Designing a minibinder against a phage tail protein

A phenylalanine on a loop of the target, a phage tail protein, is the most distinctive residue of this site. It follows a tyrosine and a proline, making a run of three rings, and the site extends across further loops and onto strands that carry an arginine and a glutamate. All structures and effects on binding described here are inferred by computation, and none has been measured.

Target sequence: MYKIIISVNNNEEVWTLPHCPPDFPIPQPEQHHETYEGLSRDYRRIGPLGLRHMEWTALLPVHRYPFMPSEASADGWAYVDFFDRWRDKKMPFRLIVLDSKGAARLNMPVTVNSFDVTVRKNGDLEYSIAVTEYRFIT

Starting design, a helical minibinder of 63 residues: MSPEEIEEILDELLDSMRFFPDDLELAAAEVEVDLEEGYGITDEEIKEELIERFLEAYKERLN

In the starting model, the binder's first helix meets the target's strands, while its second helix lies against the loops bearing target Tyr65, Pro66, Phe67 and Asn122. Every substitution is in the binder, and each variant is compared with its parent, the best design up to that point.

Glu12→Arg/Phe19→Trp is predicted to be harmful. In the parent's first helix, Glu12 forms a salt bridge with target Arg120 and leans on Lys121, while Phe19 nestles among target His19, Thr57, Ala58, Leu59 and Glu126. The variant cannot be placed reliably on the target. Arginine may be repelled by its positive neighbours and tryptophan may be too bulky, but the effects cannot be separated. The starting design remains the parent.

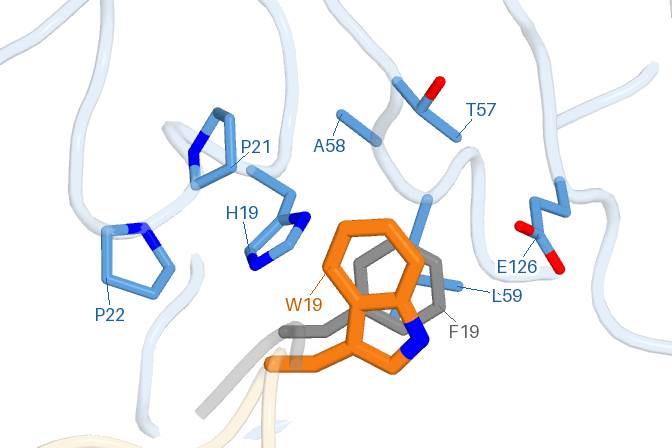
Phe19→Trp beside target His19, Thr57, Leu59 and Glu126, with the old side chain in gray, the new one in orange and target residues in blue. Only one of the repeated predictions is pictured each time, with dashes for its possible hydrogen bonds; the description keeps to bonds found in a majority of the models.

Ser16→Asp/Gly38→Tyr is expected to reduce affinity. Both positions are peripheral: binder Ser16 just grazes target Arg120, and Gly38, on the second helix, only brushes target His63 and Asn122. No dependable complex emerges, and such faint contacts do not explain why, although there may be little room for a side chain at position 38. Neither substitution is kept.

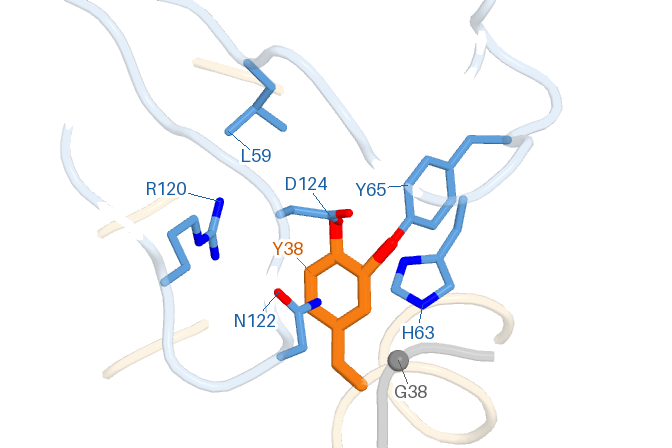
Gly38→Tyr with target His63, Tyr65 and Asn122.

With Glu12→Gln/Phe20→Glu/Glu37→Asn, the design is less likely to bind, by the model. Glutamine lacks the charge that pairs with target Arg120. Binder Phe20, a loop residue lightly touching target Pro22, turns acidic, and Glu37, which rests against target His63, becomes shorter and neutral. The lost charge pair is a plausible cause, but the variant's placement is uncertain and any of these changes could contribute. The parent stands.

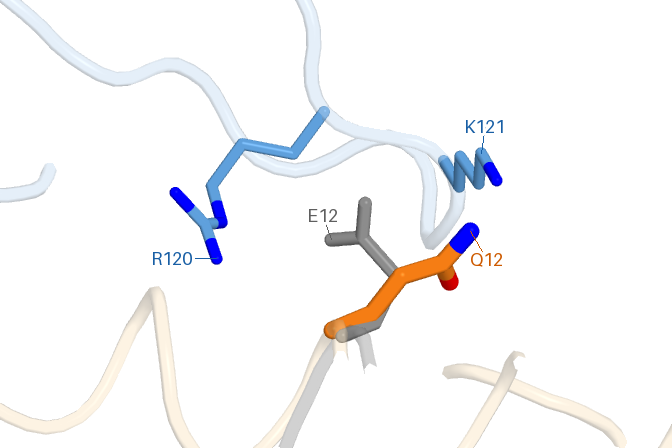
Glu12→Gln near target Arg120 and Lys121, with the variant laid onto the parent's pose.

The pair Asp34→Ser/Tyr39→Arg is predicted to be harmful. In the parent, Asp34 hydrogen-bonds to target Tyr65 and Asn122, despite sitting near the like charge of target Asp124, and binder Tyr39 lies against Asn122. The model finds no convincing arrangement for the variant, so it is unclear whether the cost comes from shortening residue 34 or from trading a ring for a flexible, charged chain at 39. The variant is set aside.

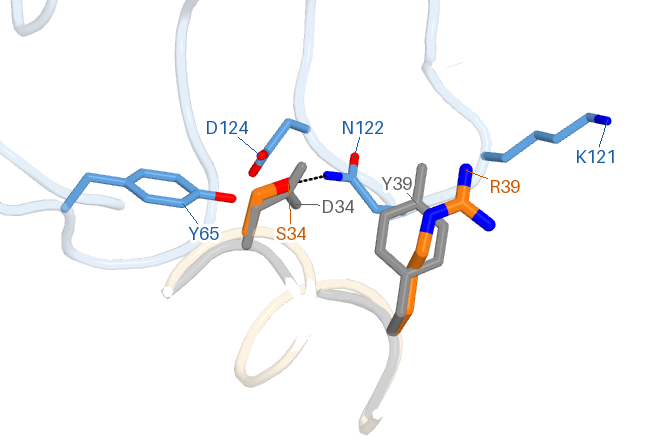
Asp34→Ser/Tyr39→Arg with target Tyr65, Lys121, Asn122 and Asp124.

Phe19→Val/Val33→Leu lowers the expected affinity. Valine has much less surface to offer the target patch around Thr57 and Leu59, and its branching near the backbone suits a helix poorly. Leucine adds bulk where binder Val33 already meets target Tyr65 and Pro66. Either could spoil the fit, though there is no trustworthy bound structure to show it, and the parent is unchanged.

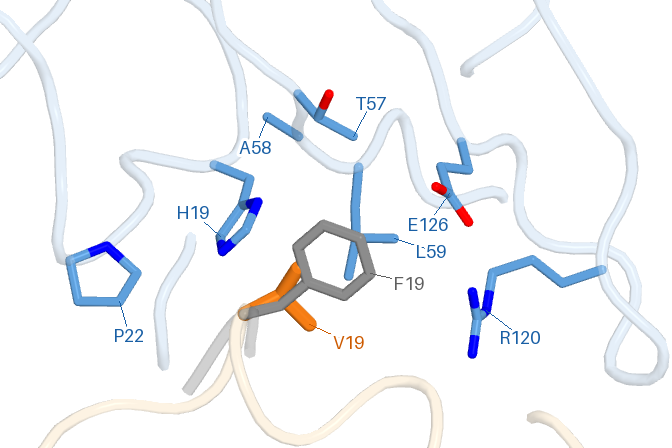
Phe19→Val, overlaid on the parent's pose, among target His19, Thr57, Ala58 and Leu59.

Glu30→Tyr is expected to enhance affinity greatly. The glutamate, on the second helix, lies against target Pro66 and Phe67 and hydrogen-bonds to the Phe67 backbone. Tyrosine gives up that bond and settles against target Tyr65 and Phe67. Other binder residues also engage: Phe20 and Leu26 now reach Phe67, and Ala29 meets Pro66. The likely reason for the gain is that this ring-rich loop prefers an aromatic partner to a carboxylate, which is costly to take out of water. This variant becomes the parent.

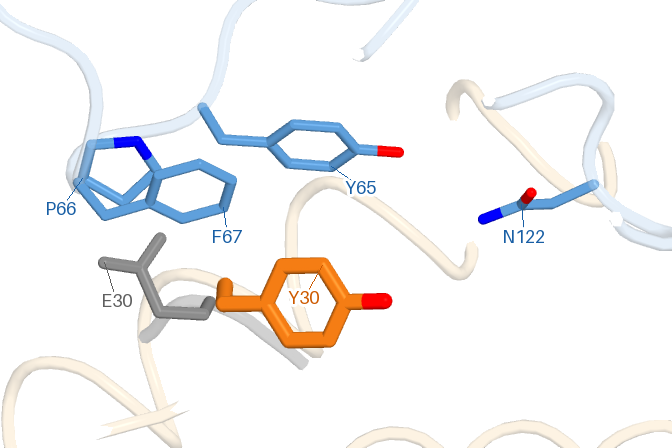
Glu30→Tyr with target Tyr65, Pro66, Phe67 and Asn122.

Phe20→Leu/Asp34→Ser is predicted to be helpful. Leucine preserves the binder loop's contact with target Phe67. Serine keeps the hydrogen bond to target Asn122, loses the contacts with Tyr65 and removes a negative charge from beside target Asp124. Relief of that repulsion may be the benefit, though neither substitution is tested alone. Serine's presence here also suggests that Arg39 was the trouble in the earlier pair, albeit in a different parent. Both Leu20 and Ser34 are carried forward.

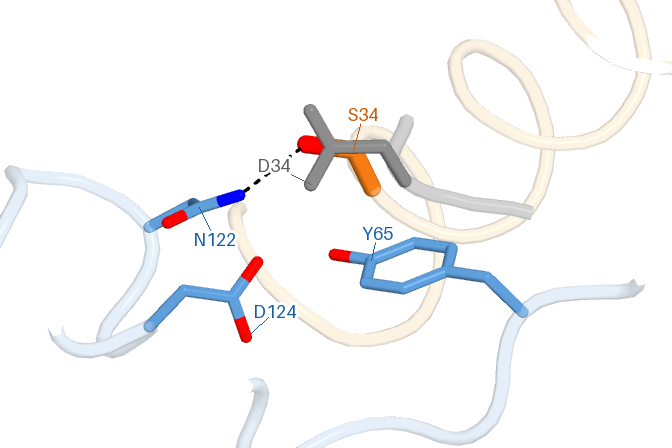
Asp34→Ser with target Tyr65, Asn122 and Asp124.

Arg18→His/Val33→Gln/Glu37→Leu makes the design far less likely to bind, by the model. Binder Arg18, although close to the positive target Arg120, forms a salt bridge with target Glu126; histidine loses it and merely skims target Pro22. Gln33 touches target Tyr65 and Pro66, and Leu37 still meets His63. Binder Glu12 exchanges its salt bridge to Arg120 for hydrogen bonds involving backbone atoms, while binder Glu8 pairs with target Lys121. These gains apparently fail to offset the lost bridges, or the cost of a polar amide against the rings. The variant is dropped.

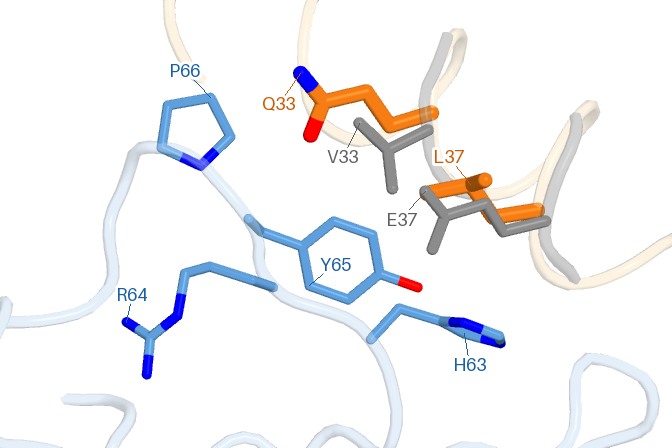
Val33→Gln/Glu37→Leu along target His63, Arg64, Tyr65 and Pro66.

On its own, Phe19→Met is expected to reduce affinity. Methionine reaches the same target residues as phenylalanine and retains the backbone hydrogen bond to target His19, and binder Glu12 adds a backbone hydrogen bond to Arg120. The contacts alone therefore do not account for the decline. A flat, rigid ring probably fills this space better and gives up less freedom on binding than a flexible chain. Phe19 stays.

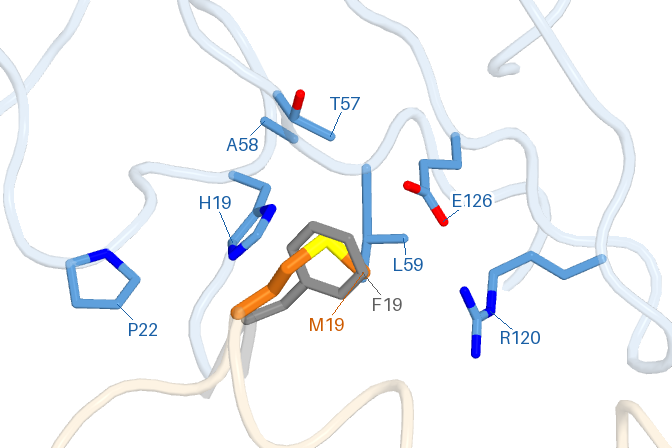
Phe19→Met among target His19, Thr57, Ala58, Leu59 and Glu126.

For Pro21→Asp/Leu26→Phe/Ala29→Leu, the prediction is a large loss of affinity. Binder Pro21 rests on target Met1, whereas aspartate hardly reaches Met1 or Pro22. Phe26 keeps the contact with target Phe67 but trades Pro66 for Met1, and Leu29 remains on Pro66. Losing proline may loosen the binder's loop, and the larger side chains may crowd the target's. None of these substitutions is retained.

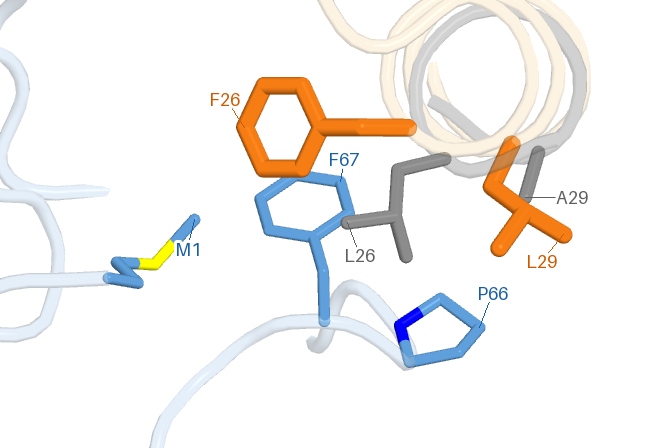
Leu26→Phe/Ala29→Leu with target Met1, Pro66 and Phe67.

Arg18→Ser/Phe19→Ala is predicted to be very harmful. It strips the first helix of both the charge that pairs with target Glu126 and the ring that covers Thr57, Ala58 and Leu59. The model cannot settle on a binding mode, presumably because the short replacements leave too little to hold this end of the helix against the strands. The parent is kept.

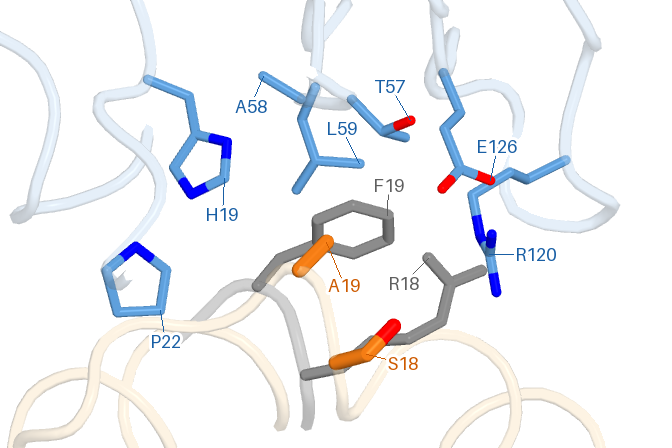
Arg18→Ser/Phe19→Ala with target His19, Leu59, Arg120 and Glu126.

A variant carrying Tyr39→Phe/Glu44→Pro/Tyr58→Phe is more likely to bind, by the model. Phe39 lies against target Lys121 and Asn122 just as tyrosine does, so the hydroxyl appears dispensable. Binder positions 44 and 58, in the third helix, make no lasting contact with the target before or after. Binder Glu12 gains packing against target Arg120. The contacts do little to explain the improvement, which could also come from effects on the binder's own fold. All three substitutions pass into the new parent.

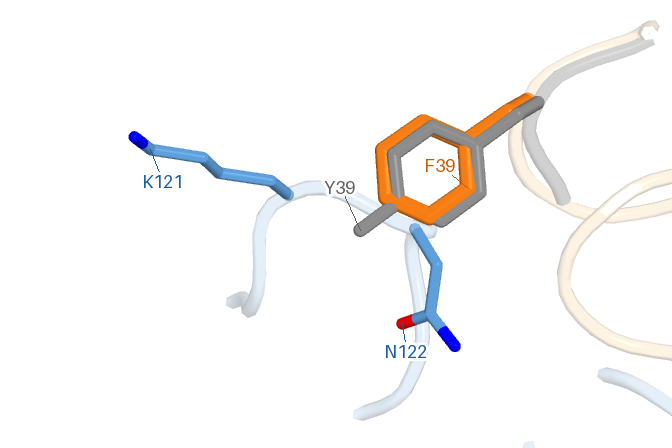
Tyr39→Phe with target Lys121 and Asn122.

Phe19→Thr is expected to reduce affinity sharply. The backbone hydrogen bond to target His19 survives, but all the packing of the ring disappears. Nearby, binder Leu20 leaves target Phe67 and binder Pro21 meets it instead. As a lone substitution, this is good evidence that position 19 depends on its large hydrophobic side chain and that the backbone bond is not enough. Threonine is rejected.

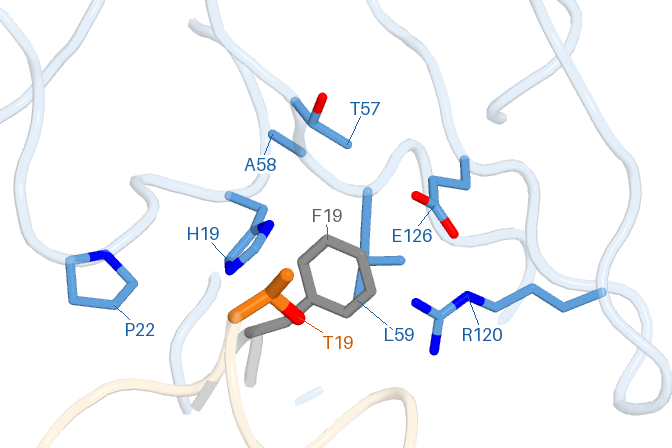
Phe19→Thr among target His19, Thr57, Ala58, Leu59 and Glu126.

Binding is predicted to be much less likely with Ile6→Val/Leu26→Glu/Ala29→Glu. Binder Ile6 has no persistent target contact, but Leu26 and Ala29 both sit against target Pro66. The variant yields no credible complex. Placing carboxylates against a nonpolar proline ring, which offers them no compensating charge, is the most natural explanation, although an effect of Val6 on the fold cannot be excluded. The parent carries on unchanged.

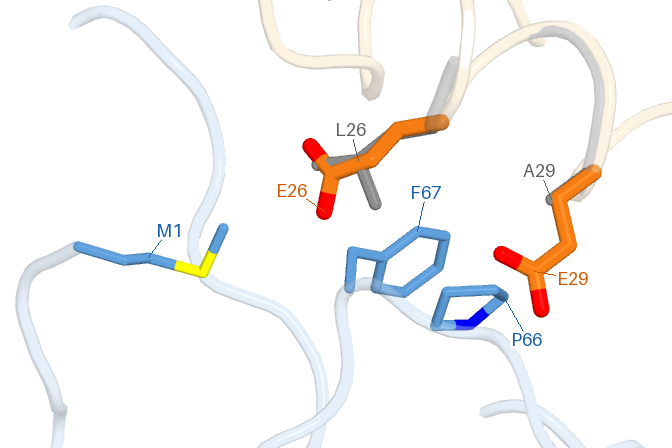
Leu26→Glu/Ala29→Glu near target Met1, Pro66 and Phe67, with the variant superimposed on the parent's pose.

Glu37→Asp is predicted to be harmless, with no clear benefit. The shorter acid touches target His63 as glutamate does, which suggests that exact side-chain length matters little at this spot on the second helix. The parent keeps Glu37.

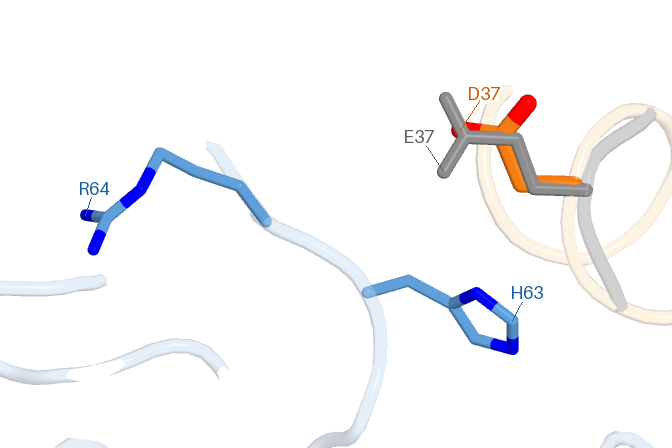
Glu37→Asp with target His63 and Arg64.

Leu20→Phe/Ala29→Glu/Gly38→Ala brings a steep fall in expected affinity. Phe20 touches target Leu59 as well as Phe67, Glu29 stays against Pro66, and Ala38 meets Asn122. Binder Pro21 also gains target Pro22 and binder Tyr30 hydrogen-bonds to Asn122, but Leu26 loses its hold on Pro66. Added contacts evidently need not make a better design. Both variants containing Glu29 fare very poorly, which points to charge beside the proline without isolating it. This variant is not adopted.

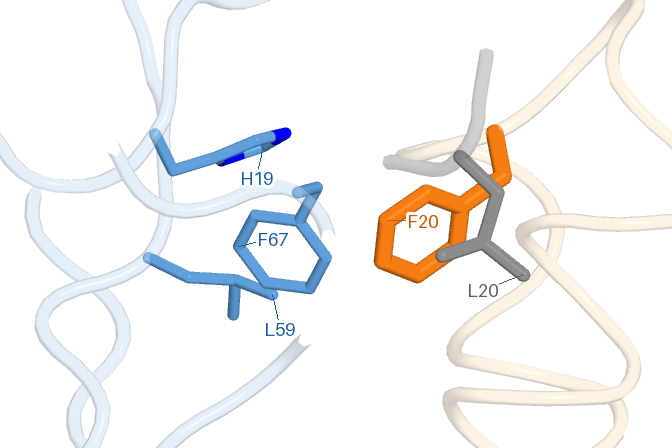
Leu20→Phe with target His19, Leu59 and Phe67.

The best design overall carries Phe20→Leu/Glu30→Tyr/Asp34→Ser/Tyr39→Phe/Glu44→Pro/Tyr58→Phe. By the model it is far more likely to bind than the starting design, and its interface is predicted with confidence.

Final sequence: MSPEEIEEILDELLDSMRFLPDDLELAAAYVEVSLEEGFGITDPEIKEELIERFLEAFKERLN

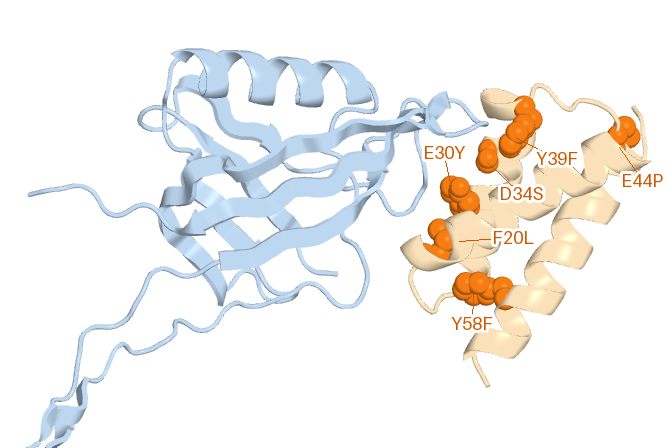
The whole final complex, with the target in pale blue, the binder in pale orange and side chains that differ from the start as orange spheres.

The predictions favor a binder with two aromatic anchors, each supported by substitutions made alone. Phe19 covers target His19 and the strand surface around Thr57 and Leu59, and every variant that replaces it does worse. Tyr30 meets target Tyr65 and Phe67 and far outperforms glutamate. Around them, the favored design presents modest nonpolar side chains to the target's loop: Leu20 to Phe67, Leu26 and Ala29 to Pro66, and Val33 to Tyr65.

The other predicted preferences rest mostly on combined substitutions and are less certain. They are acids at binder positions 12 and 15 facing target Arg120 (the latter never varied), arginine at 18 for Glu126, a small neutral hydrogen-bonding residue at 34 for Asn122, and a ring at 39 against Lys121 and Asn122. Either acid serves at 37. The predictions argue against shrinking Phe19, adding charge or bulk at 26 and 29, replacing binder Pro21 or Gly38, and giving up the salt bridges of the first helix.